The target was a protein containing a lambda phage tail tube N-terminal domain. Its binding site combined a hydrophobic surface of strands and loops with a neighboring stretch rich in aromatic side chains, and had charged residues around the rim.

Target sequence: MSKSRSVGTVLNINSKKVGALKSIGGLELSADTVDVSDLGNSTGYREFLQGFKDAGEIALSGFYDGEDEGQAEVYTLLESGEIVACSIVFPAAIGKTWSFKAVVTKFATSADLDDAITFEASLKVSGKPTLAATESNPSQNTGG

The starting design was a 63-residue minibinder with two helices: SPEYLGLTEEQFQTVMMFRFLALYNEMLARLESGEITEEEFYRYMFRFPPYFEEMLAAVRRRQ

Predicted starting complex, target first:
Amino acid sequence: MSKSRSVGTVLNINSKKVGALKSIGGLELSADTVDVSDLGNSTGYREFLQGFKDAGEIALSGFYDGEDEGQAEVYTLLESGEIVACSIVFPAAIGKTWSFKAVVTKFATSADLDDAITFEASLKVSGKPTLAATESNPSQNTGG
Amino acid sequence: SPEYLGLTEEQFQTVMMFRFLALYNEMLARLESGEITEEEFYRYMFRFPPYFEEMLAAVRRRQ
């Protein structure tokens, strides 16, 4: 059995999978702001809004692959400035996909001494993201 | 509590996406370190939608 979390997270940009990703990051949040405390208290709302003020960019990092269509698309979109459809498909055990629009604001490569070439990129989110169950072979999971 | 009513639907969904991503990355790191089990990891990720619906309802009441 492959580990569901290590193989399942896929970023698609303009209908192309971005390969060789190590990390899809976002706004840094403390564990306290994402815990399961009861909703409706004003403290939780305030911390929620503080995290939101810095939202808007998704950070990508991974290993550069000059033949990857997704990475090439990220570079092309940086140059064009187009807003495109994107999705983040989470592992099957989670069964969720975030769909959103974004513009590429950064693409950079880095070569460390004798190590593999890495890349970093940033996506600025535009419009309203949506969360849905991942559509491929529904697992009949009753959880929302 | 009315405090969530300061968000539009667009703002709310954007924050929920980033909180989902932040939760995922944090729980993944804890799973890889052995700090939590796969069952705990799944439980955290699976519970996210209940918070989402509750917060969305609060935003709707303001609009």

The binder's first helix made most of the initial contacts, lying against target residues including F48, F52, I58, F90 and W98. A script chose the mutations, and each candidate was built from and compared with the best design so far, the incumbent. All structures and binding effects described here were computed rather than measured, so however plausible, they remain predictions.

## Candidate 1: Y42D

Y42D, in the second helix, gave a far better predicted binder. The tyrosine had rested against target A93, whereas the aspartate formed a salt bridge with target R5. Pairing with that positive charge was probably worth more than a small nonpolar contact, although packing also shifted around target K96 and W98. This candidate became the incumbent.

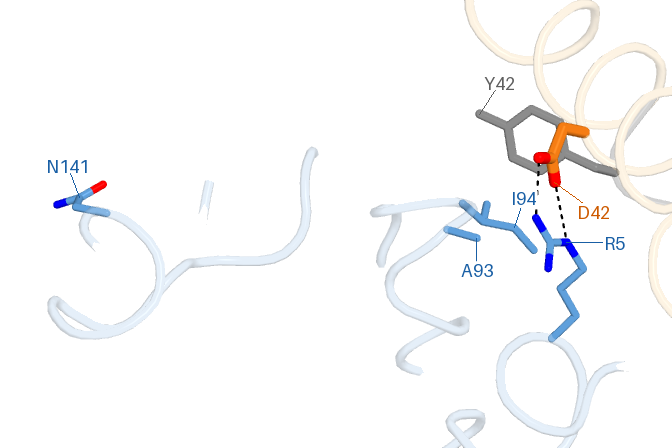
Y42D beside target R5, A93, I94 and N141, with the old side chain gray, the new one orange and the target's residues blue. Only one of the repeated predictions is pictured each time, with dashes for its possible hydrogen bonds; a bond that most other predictions lack is treated as absent in the text.

## Candidate 2: F18L, F20M, F41R

With F18L, F20M and F41R, predicted affinity fell sharply. Binder F18 had covered a broad patch including target F48, F52, I58 and V125, while leucine made only glancing contacts. Binder M20 kept target F90 but lost W98, binder R41 found no stable partner, and the whole binder shifted. Three aromatic rings went at once, so none could be blamed alone.

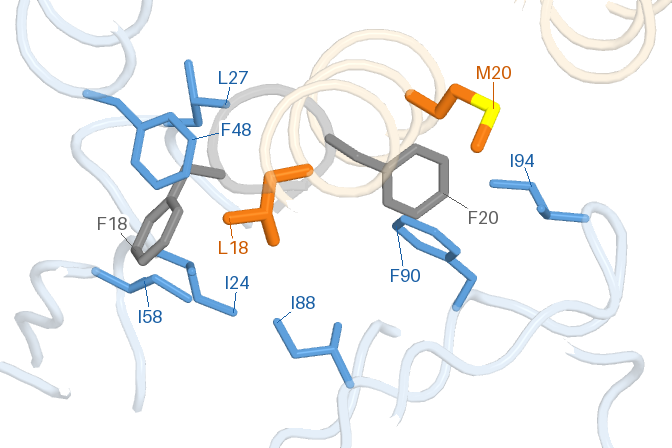
F18L and F20M with target I24, L27, F48, I58, I88, F90 and I94.

## Candidate 3: F18I

F18I alone made predicted binding much weaker. The binder could no longer be placed reliably on the target, leaving no new contacts to interpret. Since isoleucine is also hydrophobic, the result suggested that the patch around target I58 needed the reach and flat face of a ring.

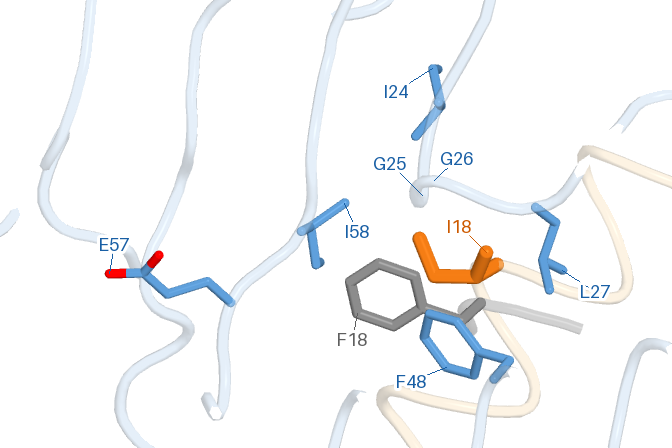
F18I among target I24, G25, G26, L27, F48, E57 and I58.

## Candidate 4: F41Y

The second-helix mutation F41Y produced a poorer predicted binder. Phenylalanine had lain against target R5 and I94, but tyrosine only grazed I94, and the first helix lost contacts with target F52 and L39. The added hydroxyl may have kept the ring from settling into its old position.

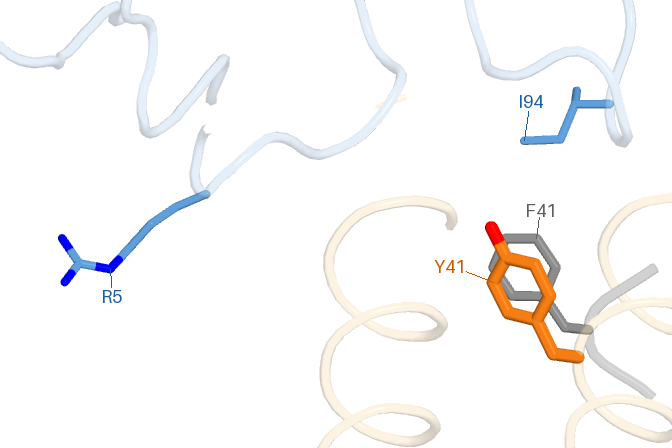
F41Y next to target R5 and I94.

## Candidate 5: V15W, A22V, L23D

Together, V15W, A22V and L23D were predicted to destabilize the complex severely. In the incumbent, these first-helix positions had faced nonpolar target residues: 15 met F48, L49 and F52, 22 brushed L29, and 23 met V34. No dependable binding arrangement emerged. Extra bulk or a charge against a greasy surface could have been responsible.

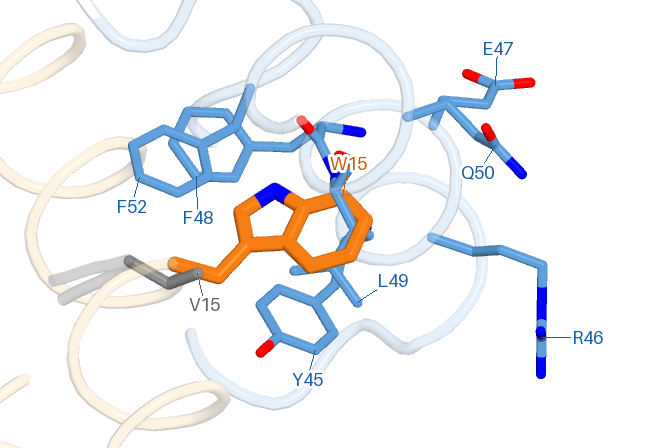
V15W, laid onto the earlier design's pose, with target Y45, F48, L49 and F52.

## Candidate 6: T14M

Predicted affinity was far lower with T14M. The threonine, in the first helix, had sat against target F52 and P129, and with methionine the binder's position became uncertain. A long side chain may simply not have fitted there.

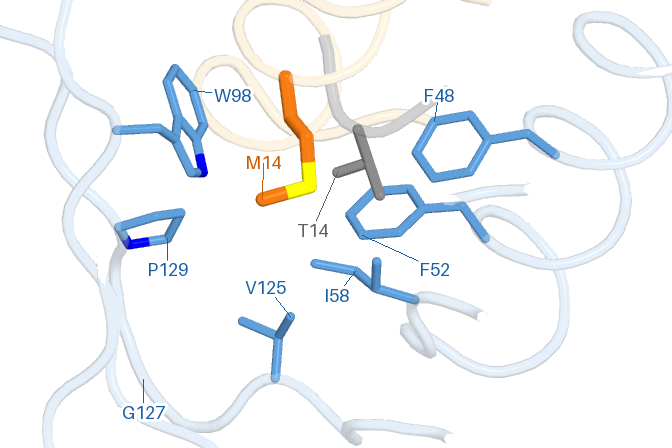
T14M with target F48, F52, W98, V125 and P129.

## Candidate 7: N25T

N25T yielded a much poorer predicted binder. From the first helix, asparagine had hydrogen-bonded to the backbone of target I24, and the variant had no trustworthy docking geometry. Threonine is shorter and less comfortable in a helix, so it plausibly could not reproduce that bond.

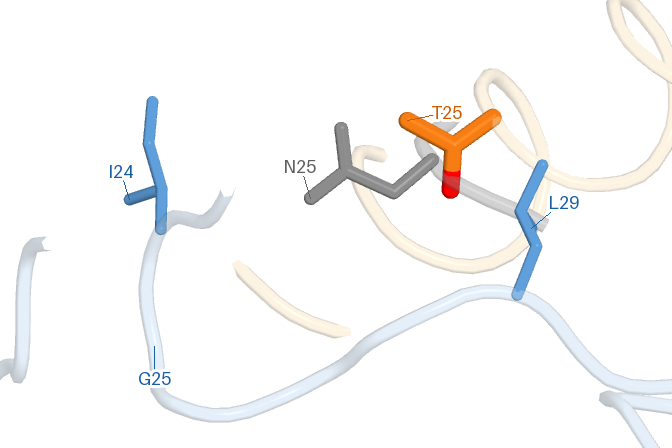
N25T near target I24, G25 and L29.

## Candidate 8: V15F

V15F left predicted affinity essentially unchanged. The ring kept valine's contacts with target F48, L49 and F52 and added Y45, while binder E3 lost touch with target S42 and Y45. The position apparently had room for phenylalanine, with gains and losses perhaps cancelling. The incumbent kept its valine.

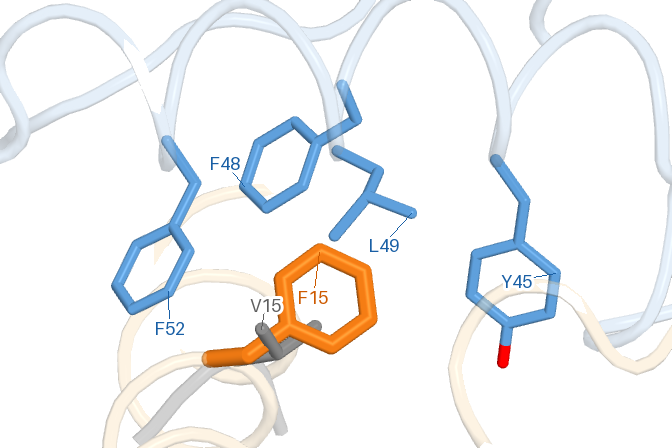
V15F against target Y45, F48, L49 and F52.

## Candidate 9: E9Y, V15L, F18K

Combining E9Y, V15L and F18K greatly weakened predicted binding, and left the binder without a well-defined placement. E9Y removed the acid that had paired with target K128, and F18K put a charge where a ring had covered hydrophobic surface. Both looked more disruptive than the conservative V15L, but their effects were not separated.

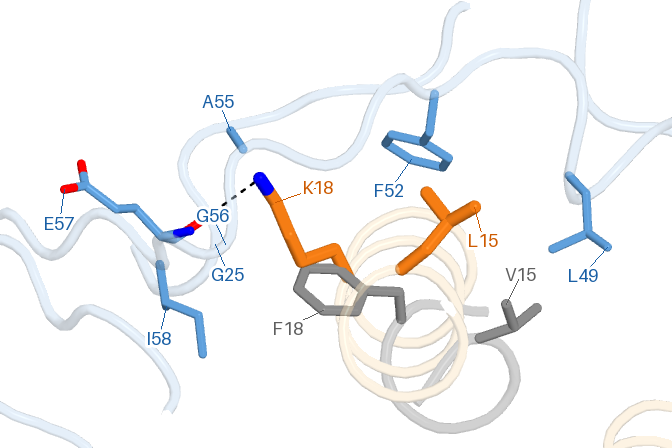
F18K and V15L with target L49, F52, G56, E57 and I58.

## Candidate 10: F18I, F20L, Y51M

Predicted affinity decreased steeply with F18I, F20L and Y51M. The binder moved, leaving its I18 against only target A55 and G56 and its L20 just skimming target W98. Binder position 51 traded target L39 for S42 and Y45. F18I had been very damaging alone and could have sufficed here.

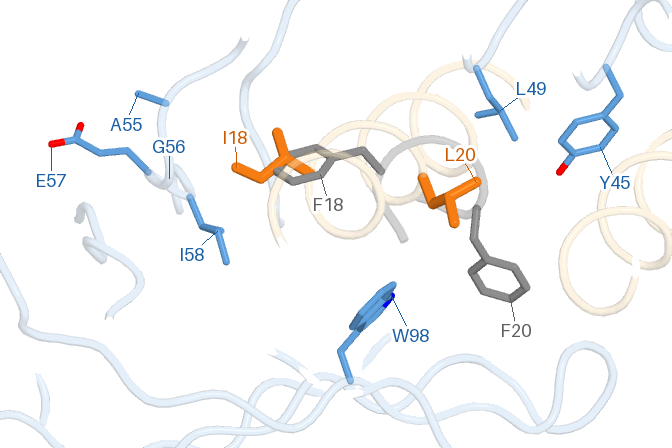
F18I and F20L with target Y45, L49, A55, G56, I58 and W98.

## Candidate 11: M55R

M55R was predicted to stabilize the complex. In the incumbent, this second-helix methionine had no consistent target contact, and arginine made only a light one with target G40. Elsewhere, binder E3 gained hydrogen bonds to the backbone of target G44 and R46, and binder L7 met target Y45. The benefit may therefore have been indirect. M55R joined Y42D in the new incumbent.

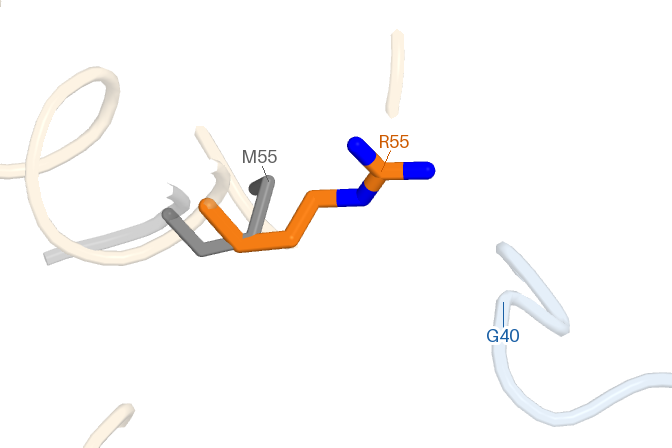
M55R beside target G40.

## Candidate 12: T14I

T14I gave a far poorer predicted binder. Isoleucine retained target F52 and P129 and even reached W98, so local contacts did not explain the drop. Farther away, binder E3 exchanged hydrogen bonds to the backbone of target G44, Y45 and R46 for a salt bridge with R46. As with methionine, a larger nonpolar residue may have disturbed how the binder sat.

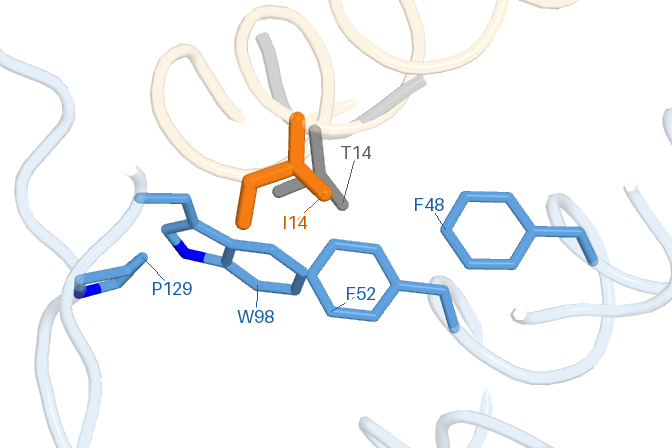
T14I, with the old binder laid onto the new pose, near target F48, F52, W98 and P129.

## Candidate 13: Y24Q

With Y24Q in the first helix, predicted binding was much weaker. Tyrosine had hydrogen-bonded to target T9 and the backbone of R5 while leaning on target F90, P91 and I94. Glutamine bonded to both the side chain and backbone of T9 but gave up the other partners. Those neutral hydrogen bonds seemingly could not make up for the ring.

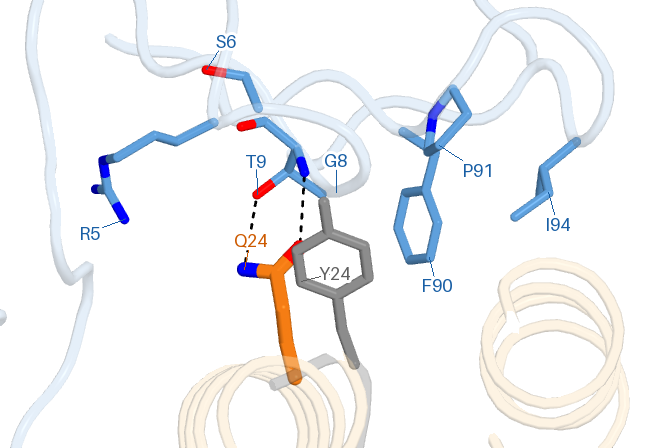
Y24Q with target R5, T9, F90, P91 and I94.

## Candidate 14: F20H

F20H made little difference to predicted binding. Histidine preserved the first helix's contacts with target F90 and W98, reached L131 and added a hydrogen bond to W98, while binder E3 lost some bonds to the target backbone. A polar ring appeared to be an adequate substitute, but the incumbent stood.

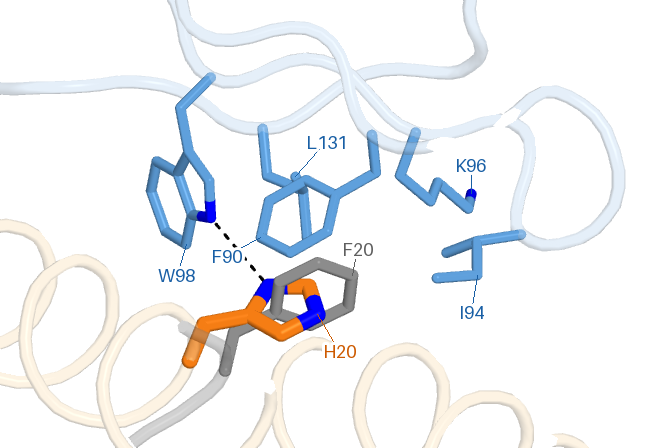
F20H among target F90, I94, K96, W98 and L131.

## Candidate 15: Y24E, Y51M, F52Y

Predicted affinity increased with Y24E, Y51M and F52Y. Like glutamine, binder E24 gave up the ring's packing and hydrogen-bonded to target T9, but it also formed a salt bridge with target R5. Binder M51 stayed against target L39 without tyrosine's hydrogen bonds, and binder Y52 kept phenylalanine's contacts with target W98 and L131.

The charge pair offered a reasonable explanation for the contrast with Y24Q, though no mutation here was tested alone. All three were carried into the new incumbent.

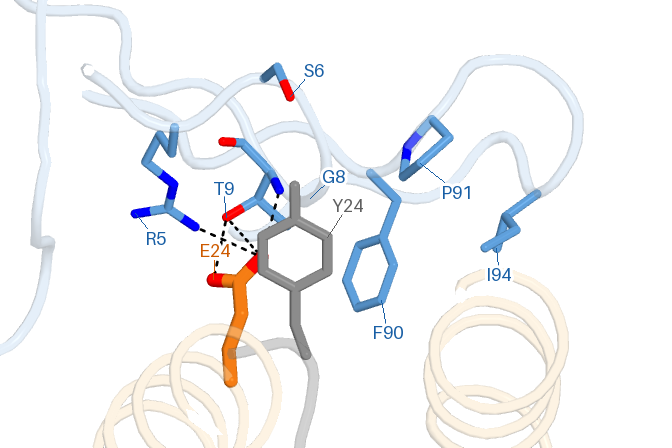
Y24E with target R5, T9, F90, P91 and I94.

## Candidate 16: Q13K

Q13K was neither a better nor a poorer predicted binder. The first-helix glutamine had only brushed target W98, K128, P129 and T130, and lysine stayed in similarly loose contact with all but T130. The position seemed peripheral, and the mutation was not kept.

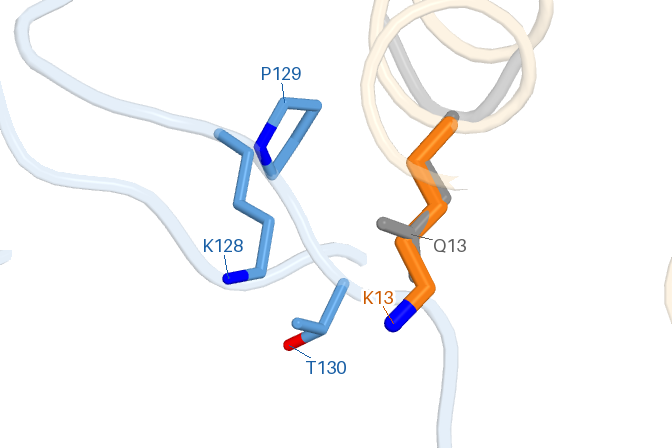
Q13K near target K128, P129 and T130.

## Candidate 17: E53D

Predicted affinity held steady with E53D in the second helix. Both acids formed a salt bridge with target K96, whose flexible side chain could presumably accommodate either length. The incumbent retained glutamate.

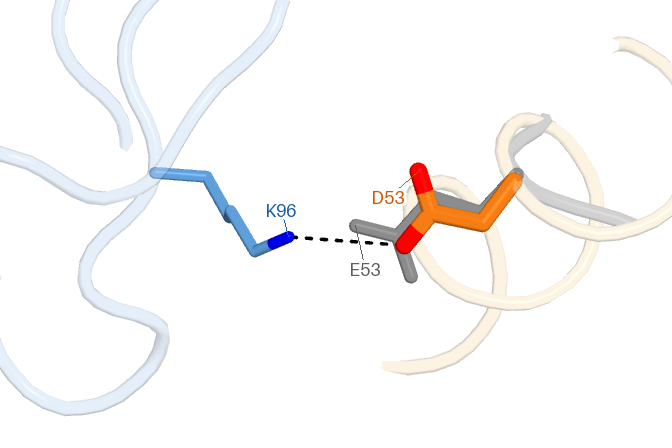
E53D beside target K96.

## Candidate 18: M17Y, N25Q, F48Y

M17Y, N25Q and F48Y were predicted to destabilize the complex greatly. Binder M17 had nestled against target W98, F100 and P129, binder N25 had hydrogen-bonded to target S23 and the I24 backbone, and binder F48 had touched target W98. The variant could not be positioned with any certainty. Each replacement was larger, so crowding was a possible cause, but its source was unresolved.

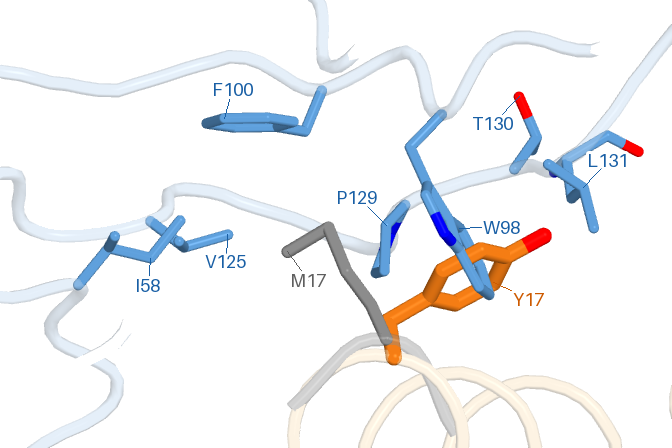
M17Y, laid onto the earlier design's pose, with target I58, W98, F100, V125 and P129.

## The best design and its lessons

Candidate 15 was the best overall, carrying Y24E, Y42D, Y51M, F52Y and M55R. It was a far better predicted binder than the start, with a confidently modelled interface.

Final sequence: SPEYLGLTEEQFQTVMMFRFLALENEMLARLESGEITEEEFDRYMFRFPPMYEERLAAVRRRQ

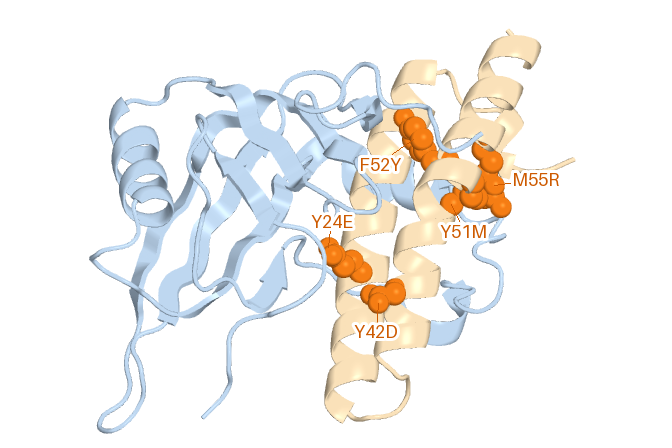
The whole final complex, with the target pale blue, the binder pale orange and the side chains that differ from the start as orange spheres.

The predictions favored a preserved hydrophobic core on the binder's first helix. That meant phenylalanine at 18 against target I58 and its neighbors, supported by binder M17 and L21. Binder position 20 accepted either phenylalanine or histidine against target F90 and W98, and position 15 accepted valine or phenylalanine.

Around that core, the predictions favored charged side chains, especially an acid near target R5. Binder D42 first supplied that salt bridge, although E24 held it in the final model. Either acid at binder position 53 suited target K96, and arginine at 55 ended up hydrogen-bonding to target Y45 and the backbone of G40 and N41.

The changes to avoid, by these predictions, were removing the ring at binder position 18, putting larger nonpolar residues in place of threonine at 14, replacing asparagine at 25, adding a hydroxyl to the ring at 41, and trading tyrosine at 24 for a neutral amide.